# Interface substitutions in a minibinder against a rice aldehyde oxidase domain

## The starting interface

The starting design is a 63-residue minibinder set against the FAD-binding PCMH-type domain of probable aldehyde oxidase 3 from Oryza sativa subsp. japonica. All structures and effects on binding are computed estimates, presumably reasonable but not measured.

Target sequence: VVVTGDGWFHPKSVEEFHRLFDSNLFDERSVKIVASNTGSGVYKDQDLHDKYINISQIPELSAINRSSKGVEIGAVVSISQAIDILSDGGAVFRKIADHLSKVASPFVRNTATIGGNIIMAQRLSFSSDIATVLLAAGSTVTIQVAAKRMCITLEEFLKQPPCDSRTLLVSISIPDWGSDDGITFQTFRAAPR

Starting binder sequence: SEGWIHIARRQKDDGTAWIANLVTDDGSLQLYISFDEDDDDDDDDDVIRRLIELFEQILDEAD

In silico complex, binder last:
């Protein structure tokens, strides 16, 4: 779908997203990428932006794929939905979901996306508790820059400088640790002393 | 503060990958350790015990 006249762009595919940057409609340094299911509310920001690109209508970014390798969660999936998906999985995924439920408030879980949290963690150099849990789970991310799609570890992604507006975080993949000997995941409660 | 320690071990073609995190309940302290081992003699339980001890030591010192 199509550019609106209200300073917001709503691409309906990754290809439409890329075409926006070829269009001369904005300065890419003054555009903000947002993911919102709640509609047209004004997003407060410390920086002034001329244009906004809402990626929440790109179906691929909302996709959830389960496979023998694990669970791939689209970047605009809410943290609450991600928790629900993981809770319906094996024991390791349920432990991840339990911890995610503890670190994010109900409001954040219902309004923030898993991809947005990871982008913020990159920008703030690892302050995100969500990103830390995903690191412990051995997660990878799929990103796309122009026509090139890459899959890298979450650790490598977080070490990179903050993404520019042309970089699209597509999904986060959490491997299935299974019950077998070569893959283990364990969670422990920790206290001082 | 109390928190969670997450430890993952994954077999790789050329060794073993370990990833461990500590996150306090209020988010005031967040740490991770990532390392690879190419030594297959190590007892997984001993590695895990050492990681837990390290993280709990760090929690003690943060108080």
């Amino acid at each position: 779908v199509v550019v609106t006249g209200d300073g917001w762009f709503h691409p309906k595919s990754v290809e439409e997203f890329h075409r926006l940057f070829d269009s001369n409609l904005f300065d890419e340094r003054s555009v903000k990428i947002v993911a919102s299911n709640t509609g047209s509310g004004v997003y407060k920001d410390q920086d002034l932006h001329d244009k906004y690109i809402n990626i929440s209508q790109i179906p691929e970014l909302s996709a959830i794929n389960r496979s023998s390798k694990g669970v791939e969660i689209g970047a605009v999936v809410s943290i609450s939905q991600a928790i629900d998906i993981l809770s319906d999985g094996g024991a390791v995924f349920r432990k991840i979901a339990d911890h995610l439920s503890k670190v994010a408030s109900p409001f954040v879980r219902n309004t923030a996306t898993i991809g947005g949290n990871i982008i913020m963690a990159q920008r703030l150099s690892f302050s995100s508790d969500i990103a830390t849990v995903l690191l412990a789970a051995g997660s990878t991310v799929t990103i796309q820059v122009a026509a090139k799609r890459m899959c890298i570890t979450l650790e490598e992604f977080l070490k990179q400088p903050p993404c520019d507006s042309r970089t699209l975080l597509v999904s986060i993949s959490i491997p299935d640790w299974g019950s077998d000997d070569g893959i283990t995941f364990q969670t422990f409660r920790a206290a001082p002393r | 503060s109390e928190g969670w320690i997450h430890i993952a071990r994954r077999q790789k073609d050329d060794g073993t990958a370990w990833i461990a995190n500590l996150v306090t309940d209020d988010g005031s302290l967040q740490l991770y350790i990532s390392f690879d081992e190419d030594d297959d003699d190590d007892d997984d339980d001993d590695v895990i015990r050492r990681l837990i001890e390290l993280f709990e030591q760090i929690l003690d010192e943060a108080d």

The binder's first strand, from Gly3 to Gln11, pairs backbone to backbone with target residues Gly182 to Ala190. Its second and third strands reach target Ala136, Phe126 and Glu155, while its helix covers target Phe188 and Ala190 to Arg193. Throughout, residues numbered up to 63 are the binder's, and all higher numbers are the target's.

## The paired strand and adjoining sheet

Trial 1 changes Arg9 to Leu and Glu56 to Leu. Arg9 pairs with the backbone of target Thr184, and Glu56 grazes Arg189 to Ala191. The variant is predicted to lose much of its affinity. It has no reliable placement on the target, so contacts cannot explain the loss.

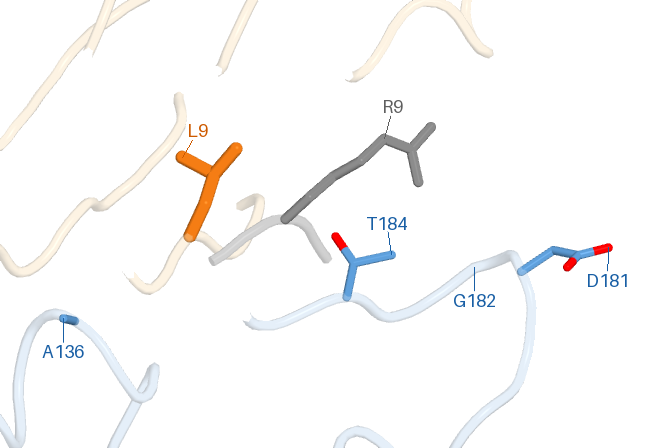
Arg9 to Leu, overlaid on the earlier pose near target Gly182 and Thr184, with the old side chain gray, the new one orange and target residues blue. Throughout, dashed lines are the polar contacts of just the one model drawn; a bond that most other predictions lack is treated as absent in the text.

Trial 2 changes Arg10 to Leu and Ile19 to Pro, replacing residues that rest on target Trp177 and Ala136, respectively. The computed effect is strongly unfavorable for binding, and the pose becomes uncertain. Proline lacks a backbone hydrogen-bond donor and may disrupt the second strand, although losing Arg10 could matter as much.

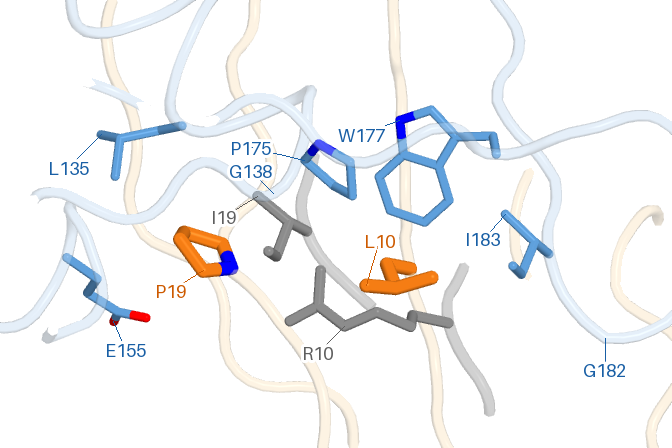
Arg10 to Leu and Ile19 to Pro, overlaid on the earlier pose near target Leu135 and Trp177.

Trial 3 changes Ala8 to Ser and Leu59 to Tyr. Ala8 touches target Phe185, and Leu59 lies across Ala190 to Pro192. Predicted binding deteriorates. No dependable pose emerges, but tyrosine may fit that surface less well than leucine.

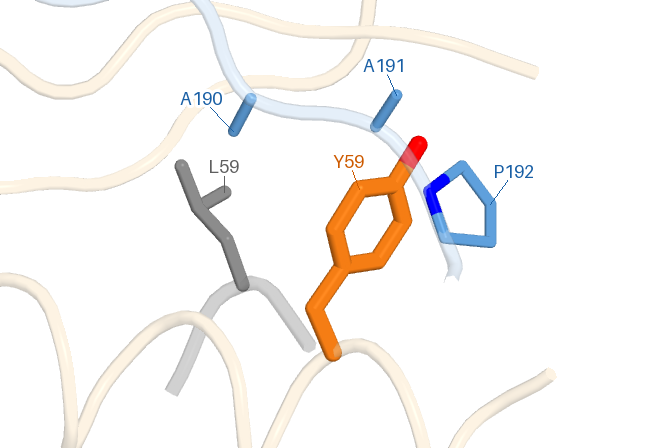
Leu59 to Tyr beside target Ala190, Ala191 and Pro192.

Trial 4 combines Ala8 to Gly, Gln30 to Ser, Tyr32 to Arg and Glu37 to Val. Ala8 meets target Phe185, Gln30 brushes Phe126, Tyr32 lies against Phe126 and Glu155, and Glu37 has no stable partner. When these substitutions are introduced, modelled binding improves, and the variant becomes the current lead. Ser30 and the unchanged Asn21 hydrogen-bond to target Ser127, and Arg32 leans on Leu135. Gly8 makes only marginal contact and Val37 none that persists, so the gain plausibly arises around Ser127 and Leu135, though no substitution is isolated.

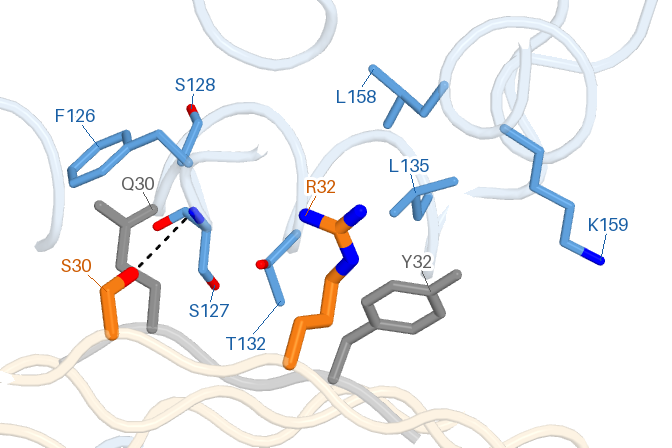
Tyr32 to Arg and Gln30 to Ser near target Phe126, Ser127 and Leu135.

Trial 5 makes Arg32 to Tyr, Ser34 to Asn, Ile48 to Glu and Asp60 to Glu. The old residues touch, in order, target Leu135, Glu155 (lightly), Phe188, and Pro192 with Arg193. Following these changes, the binder is expected to bind less tightly than the current lead. Tyr32 and Asn34 hydrogen-bond to Glu155 and Glu60 forms a salt bridge with Arg193, but Gly3 loses its bond to Arg189. Placing charged Glu48 against the Phe188 ring may cost more than the new polar contacts return.

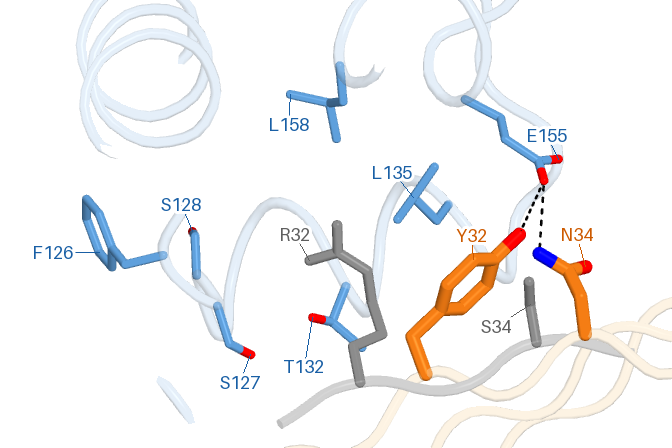
Arg32 to Tyr and Ser34 to Asn near target Leu135 and Glu155.

Trial 6 changes Glu2 to Asp and Ala17 to Arg. Glu2 forms a salt bridge with target Arg189 and touches Ala191, whereas Ala17 has no lasting contact. The variant gains predicted affinity and becomes the current lead. Asp2 keeps the old contacts, Arg17 forms a salt bridge with Glu155, and Arg10 gains a hydrogen bond to the Leu135 backbone. The new charge pair is a likely contributor, though it is not tested alone.

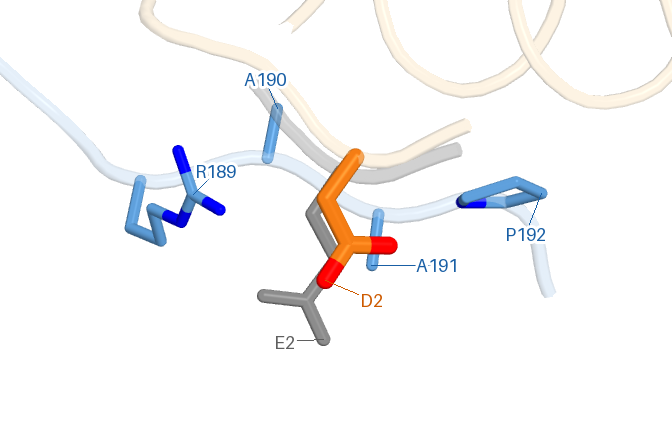
Glu2 to Asp beside target Arg189 and Ala191.

## The surfaces around target Phe188, Arg189 and Trp177

Trial 7 combines Ile5 to Val, Asp25 to Glu, Ser30 to Val and Leu31 to Arg. Ile5 pairs with target Phe188 and touches Ala190, Asp25 forms a salt bridge with Arg189, and Ser30 and Leu31 hydrogen-bond to Ser127. The modelled effect on binding is highly unfavorable. The strand pairing and salt bridge survive, but Val5 no longer reaches Ala190, and positions 30 and 31 disengage. Losing the bonds to Ser127 probably contributes.

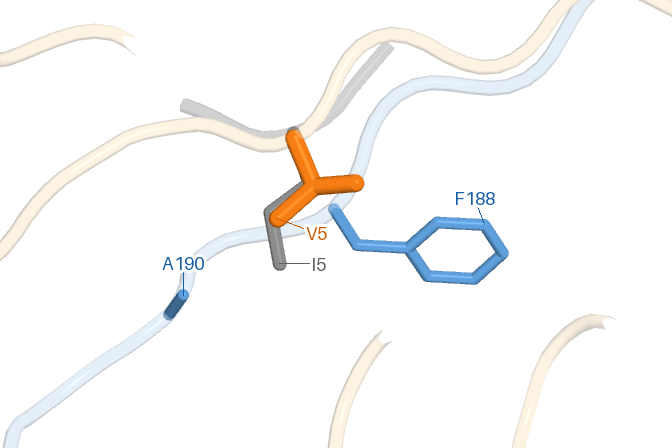
Ile5 to Val beside target Phe188 and Ala190.

Trial 8 makes Ser1 to Thr, Gly3 to Asn, Ile7 to Val and Asp25 to Ala. Ser1 skims target Pro192, Gly3 bonds to Arg189 and Ala190, Ile7 meets Gln186 and Phe188, and Asp25 pairs with Arg189. Predicted binding deteriorates sharply. Val7 retains its contacts, but neither Asn3 nor Ala25 engages Arg189, suggesting that this arginine is an important anchor.

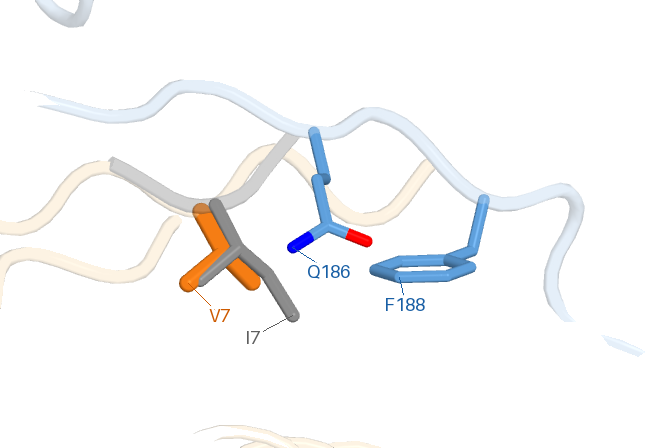
Ile7 to Val beside target Gln186 and Phe188.

Trial 9 introduces Asp2 to Asn, Ile5 to Asn, Ile7 to Phe and Arg9 to Ile. Asp2 pairs with target Arg189, and the others bond to the backbone of Phe188, Gln186 and Thr184. With these in the current lead, computed binding is greatly weakened. The pose is unresolved; removing a charge while reshaping the strand's hydrophobic face could be responsible.

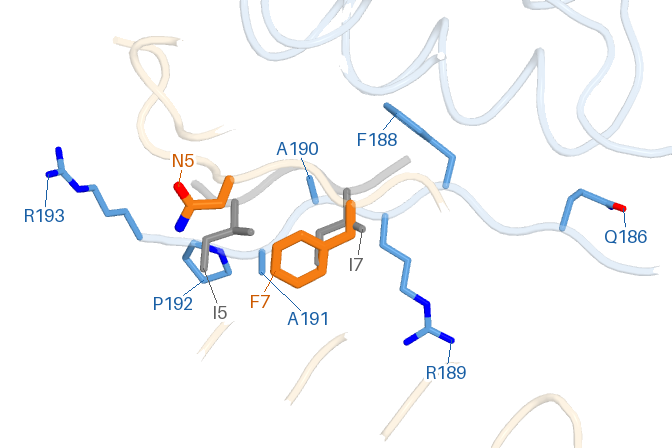
Ile7 to Phe and Ile5 to Asn near target Gln186, Phe188 and Ala190.

Trial 10 combines Arg10 to Lys, Ile19 to Phe, Ser30 to Ile and Asp60 to Glu. Arg10 bonds to the backbone of target Leu135 and Ala136 beside Trp177, Ile19 covers Thr132, Leu135 and Ala136, Ser30 bonds to Ser127, and Asp60 to Arg193. The resulting binder is expected to bind far less tightly. Lys10 keeps only Trp177, while Phe19 and Ile30 lose steady contact. Positive charge alone may not replace arginine's hydrogen bonding, and the larger residues at 19 and 30 may not fit.

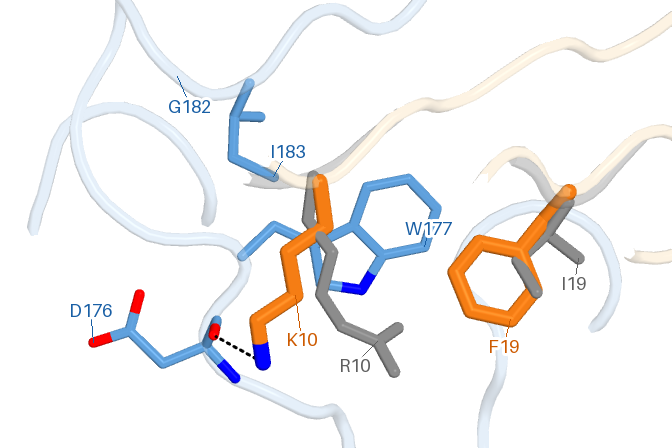
Arg10 to Lys and Ile19 to Phe, with the old binder overlaid on the new pose near target Trp177 and Ile183.

Trial 11 makes Trp4 to Asp, Ile7 to Val, Ser30 to Thr and Leu59 to Thr. Trp4 spans target Thr187 to Arg189, Ile7 touches Phe188, Ser30 bonds to Ser127, and Leu59 covers Ala190 to Pro192. The variant loses predicted affinity. Asp4 gains a salt bridge with Arg189, but Thr30 loses the hydrogen bond and Thr59 scarcely reaches Pro192. The added charge pair apparently cannot offset the lost bonding and hydrophobic packing.

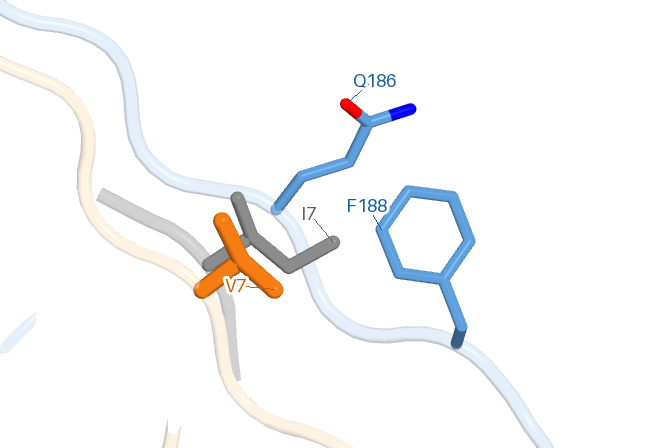
Ile7 to Val with target Gln186 and Phe188.

Trial 12 changes Arg10 to Tyr and Glu56 to Asn. Arg10 links target Leu135, Ala136, Gly138 and Trp177, while Glu56 only brushes Arg189 to Ala191. The predicted effect is very unfavorable for binding, with no trustworthy pose. Given its richer contacts, Arg10 seems the more costly loss.

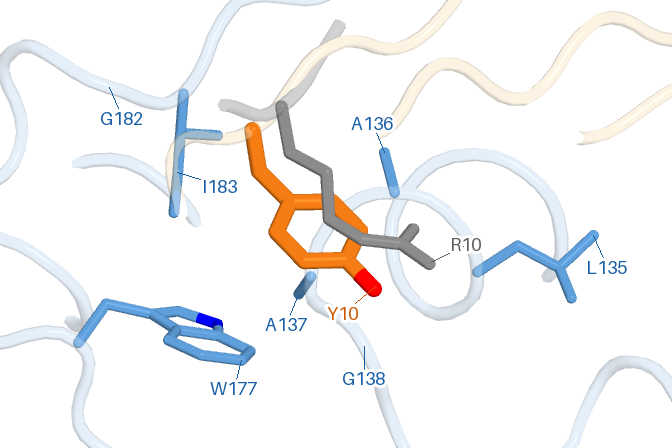
Arg10 to Tyr among target Leu135, Ala136 and Trp177.

Trial 13 changes His6 to Arg and Arg10 to Phe. His6 touches target Val103 and hydrogen-bonds to Asp129 and Thr187, and Arg10 bonds to Leu135 and Ala136. Modelled binding deteriorates severely, and the binder's position is uncertain. Phenylalanine cannot supply side-chain hydrogen bonds, and arginine may be too long for the His6 site.

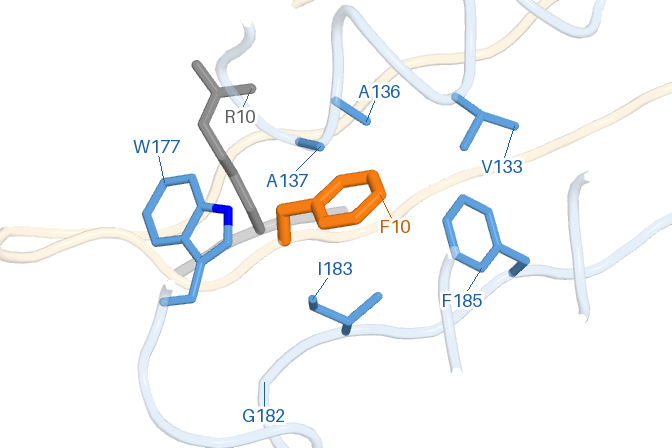
Arg10 to Phe near target Ala136, Trp177 and Phe185.

Trial 14 changes Ser1 to Ile and Asp25 to Gln, replacing residues that graze target Pro192 and pair with Arg189, respectively. When both enter the current lead, predicted binding is much weaker. Ile1 remains peripheral, Gln25 loses the salt bridge, and Gly3 loses its bond to Arg189. This points to the charge of Asp25, although Glu25 keeps the bridge in trial 7 without rescuing that variant.

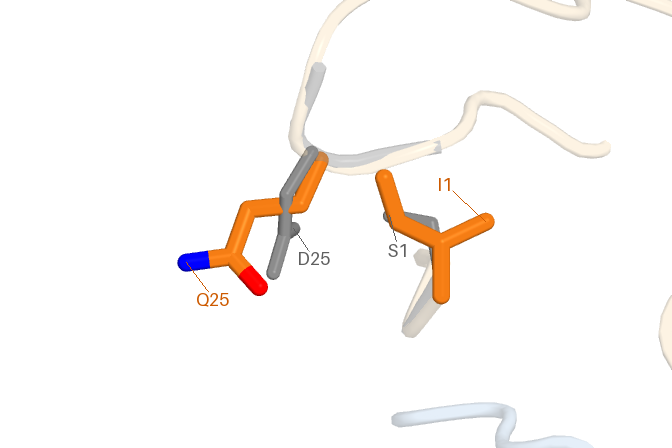
Asp25 to Gln and Ser1 to Ile, with the old binder overlaid on the new pose and no target residue near enough to draw.

Trial 15 combines Gly8 to His, Arg10 to Trp, Leu22 to Trp and Glu56 to Phe. Of the old residues, only Arg10 engages the target substantially, around Ala136 and Trp177. Following these changes, the binder is expected to bind much less tightly. No clear pose results, so crowding by the rings and loss of the Arg10 bonds are both possible causes.

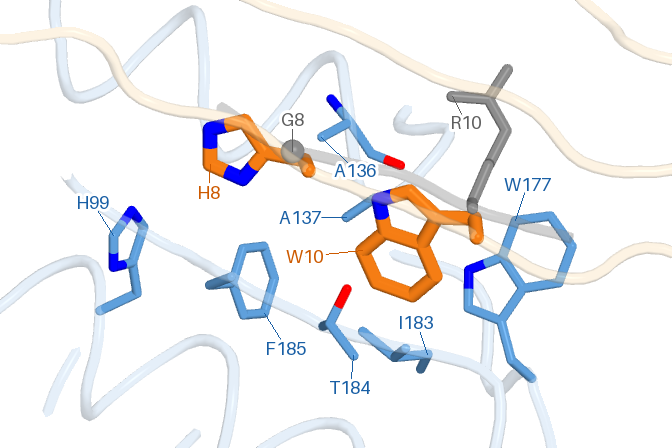
Arg10 to Trp and Gly8 to His near target Ala136, Trp177 and Phe185.

## The binder helix and neighboring sheet contacts

Trial 16 makes Asp2 to Glu, Ile5 to Val, Glu56 to Ala and Leu59 to Arg. Asp2 pairs with target Arg189, Ile5 and Leu59 both rest on Ala190, and Glu56 skims the same segment. The variant is predicted to suffer a large loss of affinity. Its placement is unreliable, but a charged Arg59 may suit the nonpolar Ala190 to Pro192 stretch poorly.

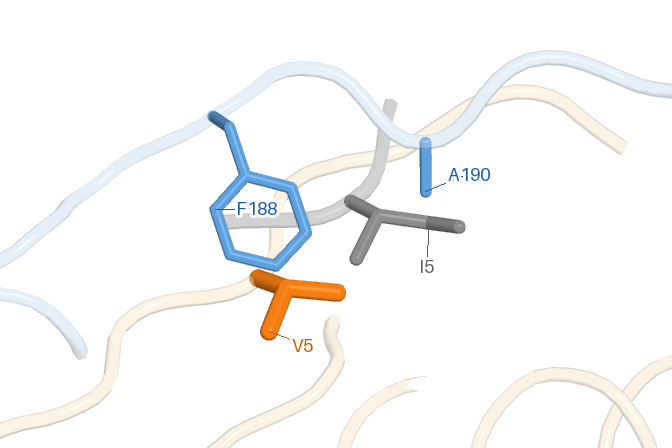
Ile5 to Val with target Phe188 and Ala190.

Trial 17 changes Ile19 to Val and Ile48 to Thr. Ile19 sits against target Thr132, Leu135 and Ala136, and Ile48 against Phe188. The computed effect is favorable for binding, and the variant becomes the current lead. Both smaller residues keep their partners. Arg32 gains a bond to the Ser127 backbone, while Leu31 loses its bond to Ser127 and Arg10 its bond to Leu135. These exchanges do not clearly explain the gain.

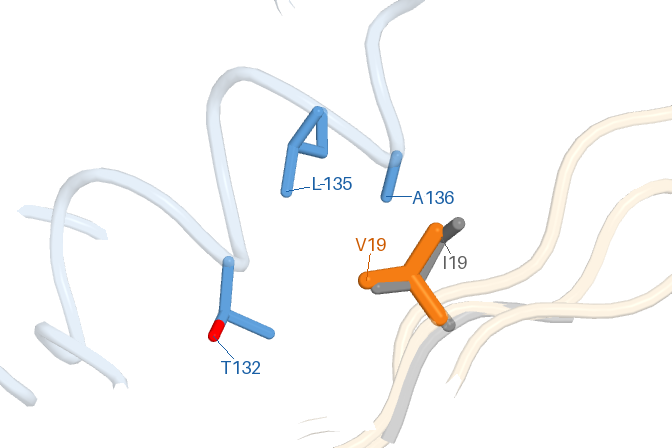
Ile19 to Val against target Thr132, Leu135 and Ala136.

Trial 18 changes Ser34 to Met and Asp60 to Glu. Ser34 lightly touches target Glu155, and Asp60 contacts Pro192 and Arg193, now including a salt bridge to the latter. Predicted binding holds about steady, and the current lead is retained. Met34 lies against Leu135 and Glu155 while Glu60 lacks the salt bridge, so the effects may cancel or both be small.

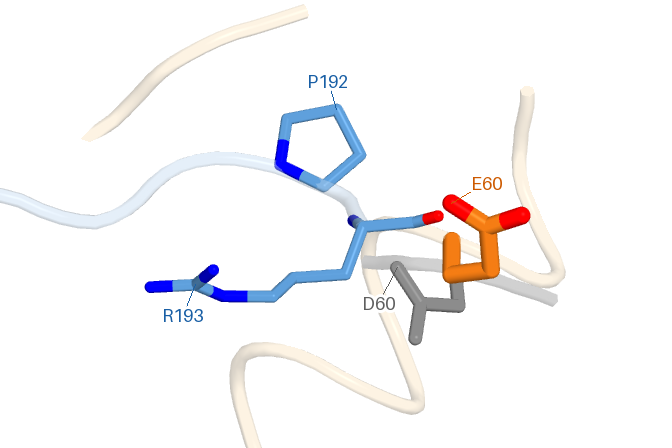
Asp60 to Glu beside target Pro192 and Arg193.

## The interface as a whole

The best design is the trial 17 variant, which is predicted to bind far better than the start. It carries Glu2 to Asp, Ala8 to Gly, Ala17 to Arg, Ile19 to Val, Gln30 to Ser, Tyr32 to Arg, Glu37 to Val and Ile48 to Thr.

Final binder sequence: SDGWIHIGRRQKDDGTRWVANLVTDDGSLSLRISFDVDDDDDDDDDVTRRLIELFEQILDEAD

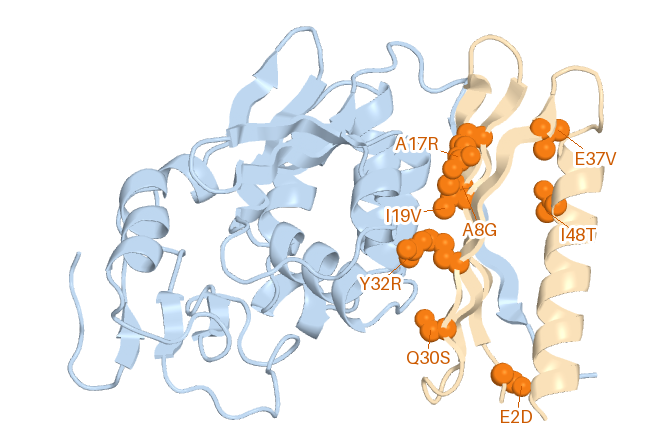
The final complex, with the target pale blue, the binder pale orange and side chains that differ from the start as orange spheres.

Because every trial combines substitutions, preferences at single positions remain inferences. The predictions favor a binder strand paired along target Gly182 to Ala190, with glycine at 3, hydrophobic Trp4, Ile5 and Ile7, and His6 bonding to Asp129 and Thr187. On the helix, they favor uncharged Thr48 and Ile52 over target Phe188, Leu59 over Ala190 to Pro192, and an acid at 60 beside Arg193.

Around this core, they favor aspartates at 2 and 25 for target Arg189, Arg17 for Glu155, and Arg10 between the Ala136 backbone and Trp177. A compact aliphatic residue at 19 suits the target helix at Thr132 to Ala136, while Asn21, Ser30 and Arg32 supply hydrogen bonds to Ser127. They disfavor variants that replace Arg10, Asp25 or Leu59, alter Ile5 or Ile7, put proline or phenylalanine at 19, place a branched side chain at 30, or set an acid against target Phe188.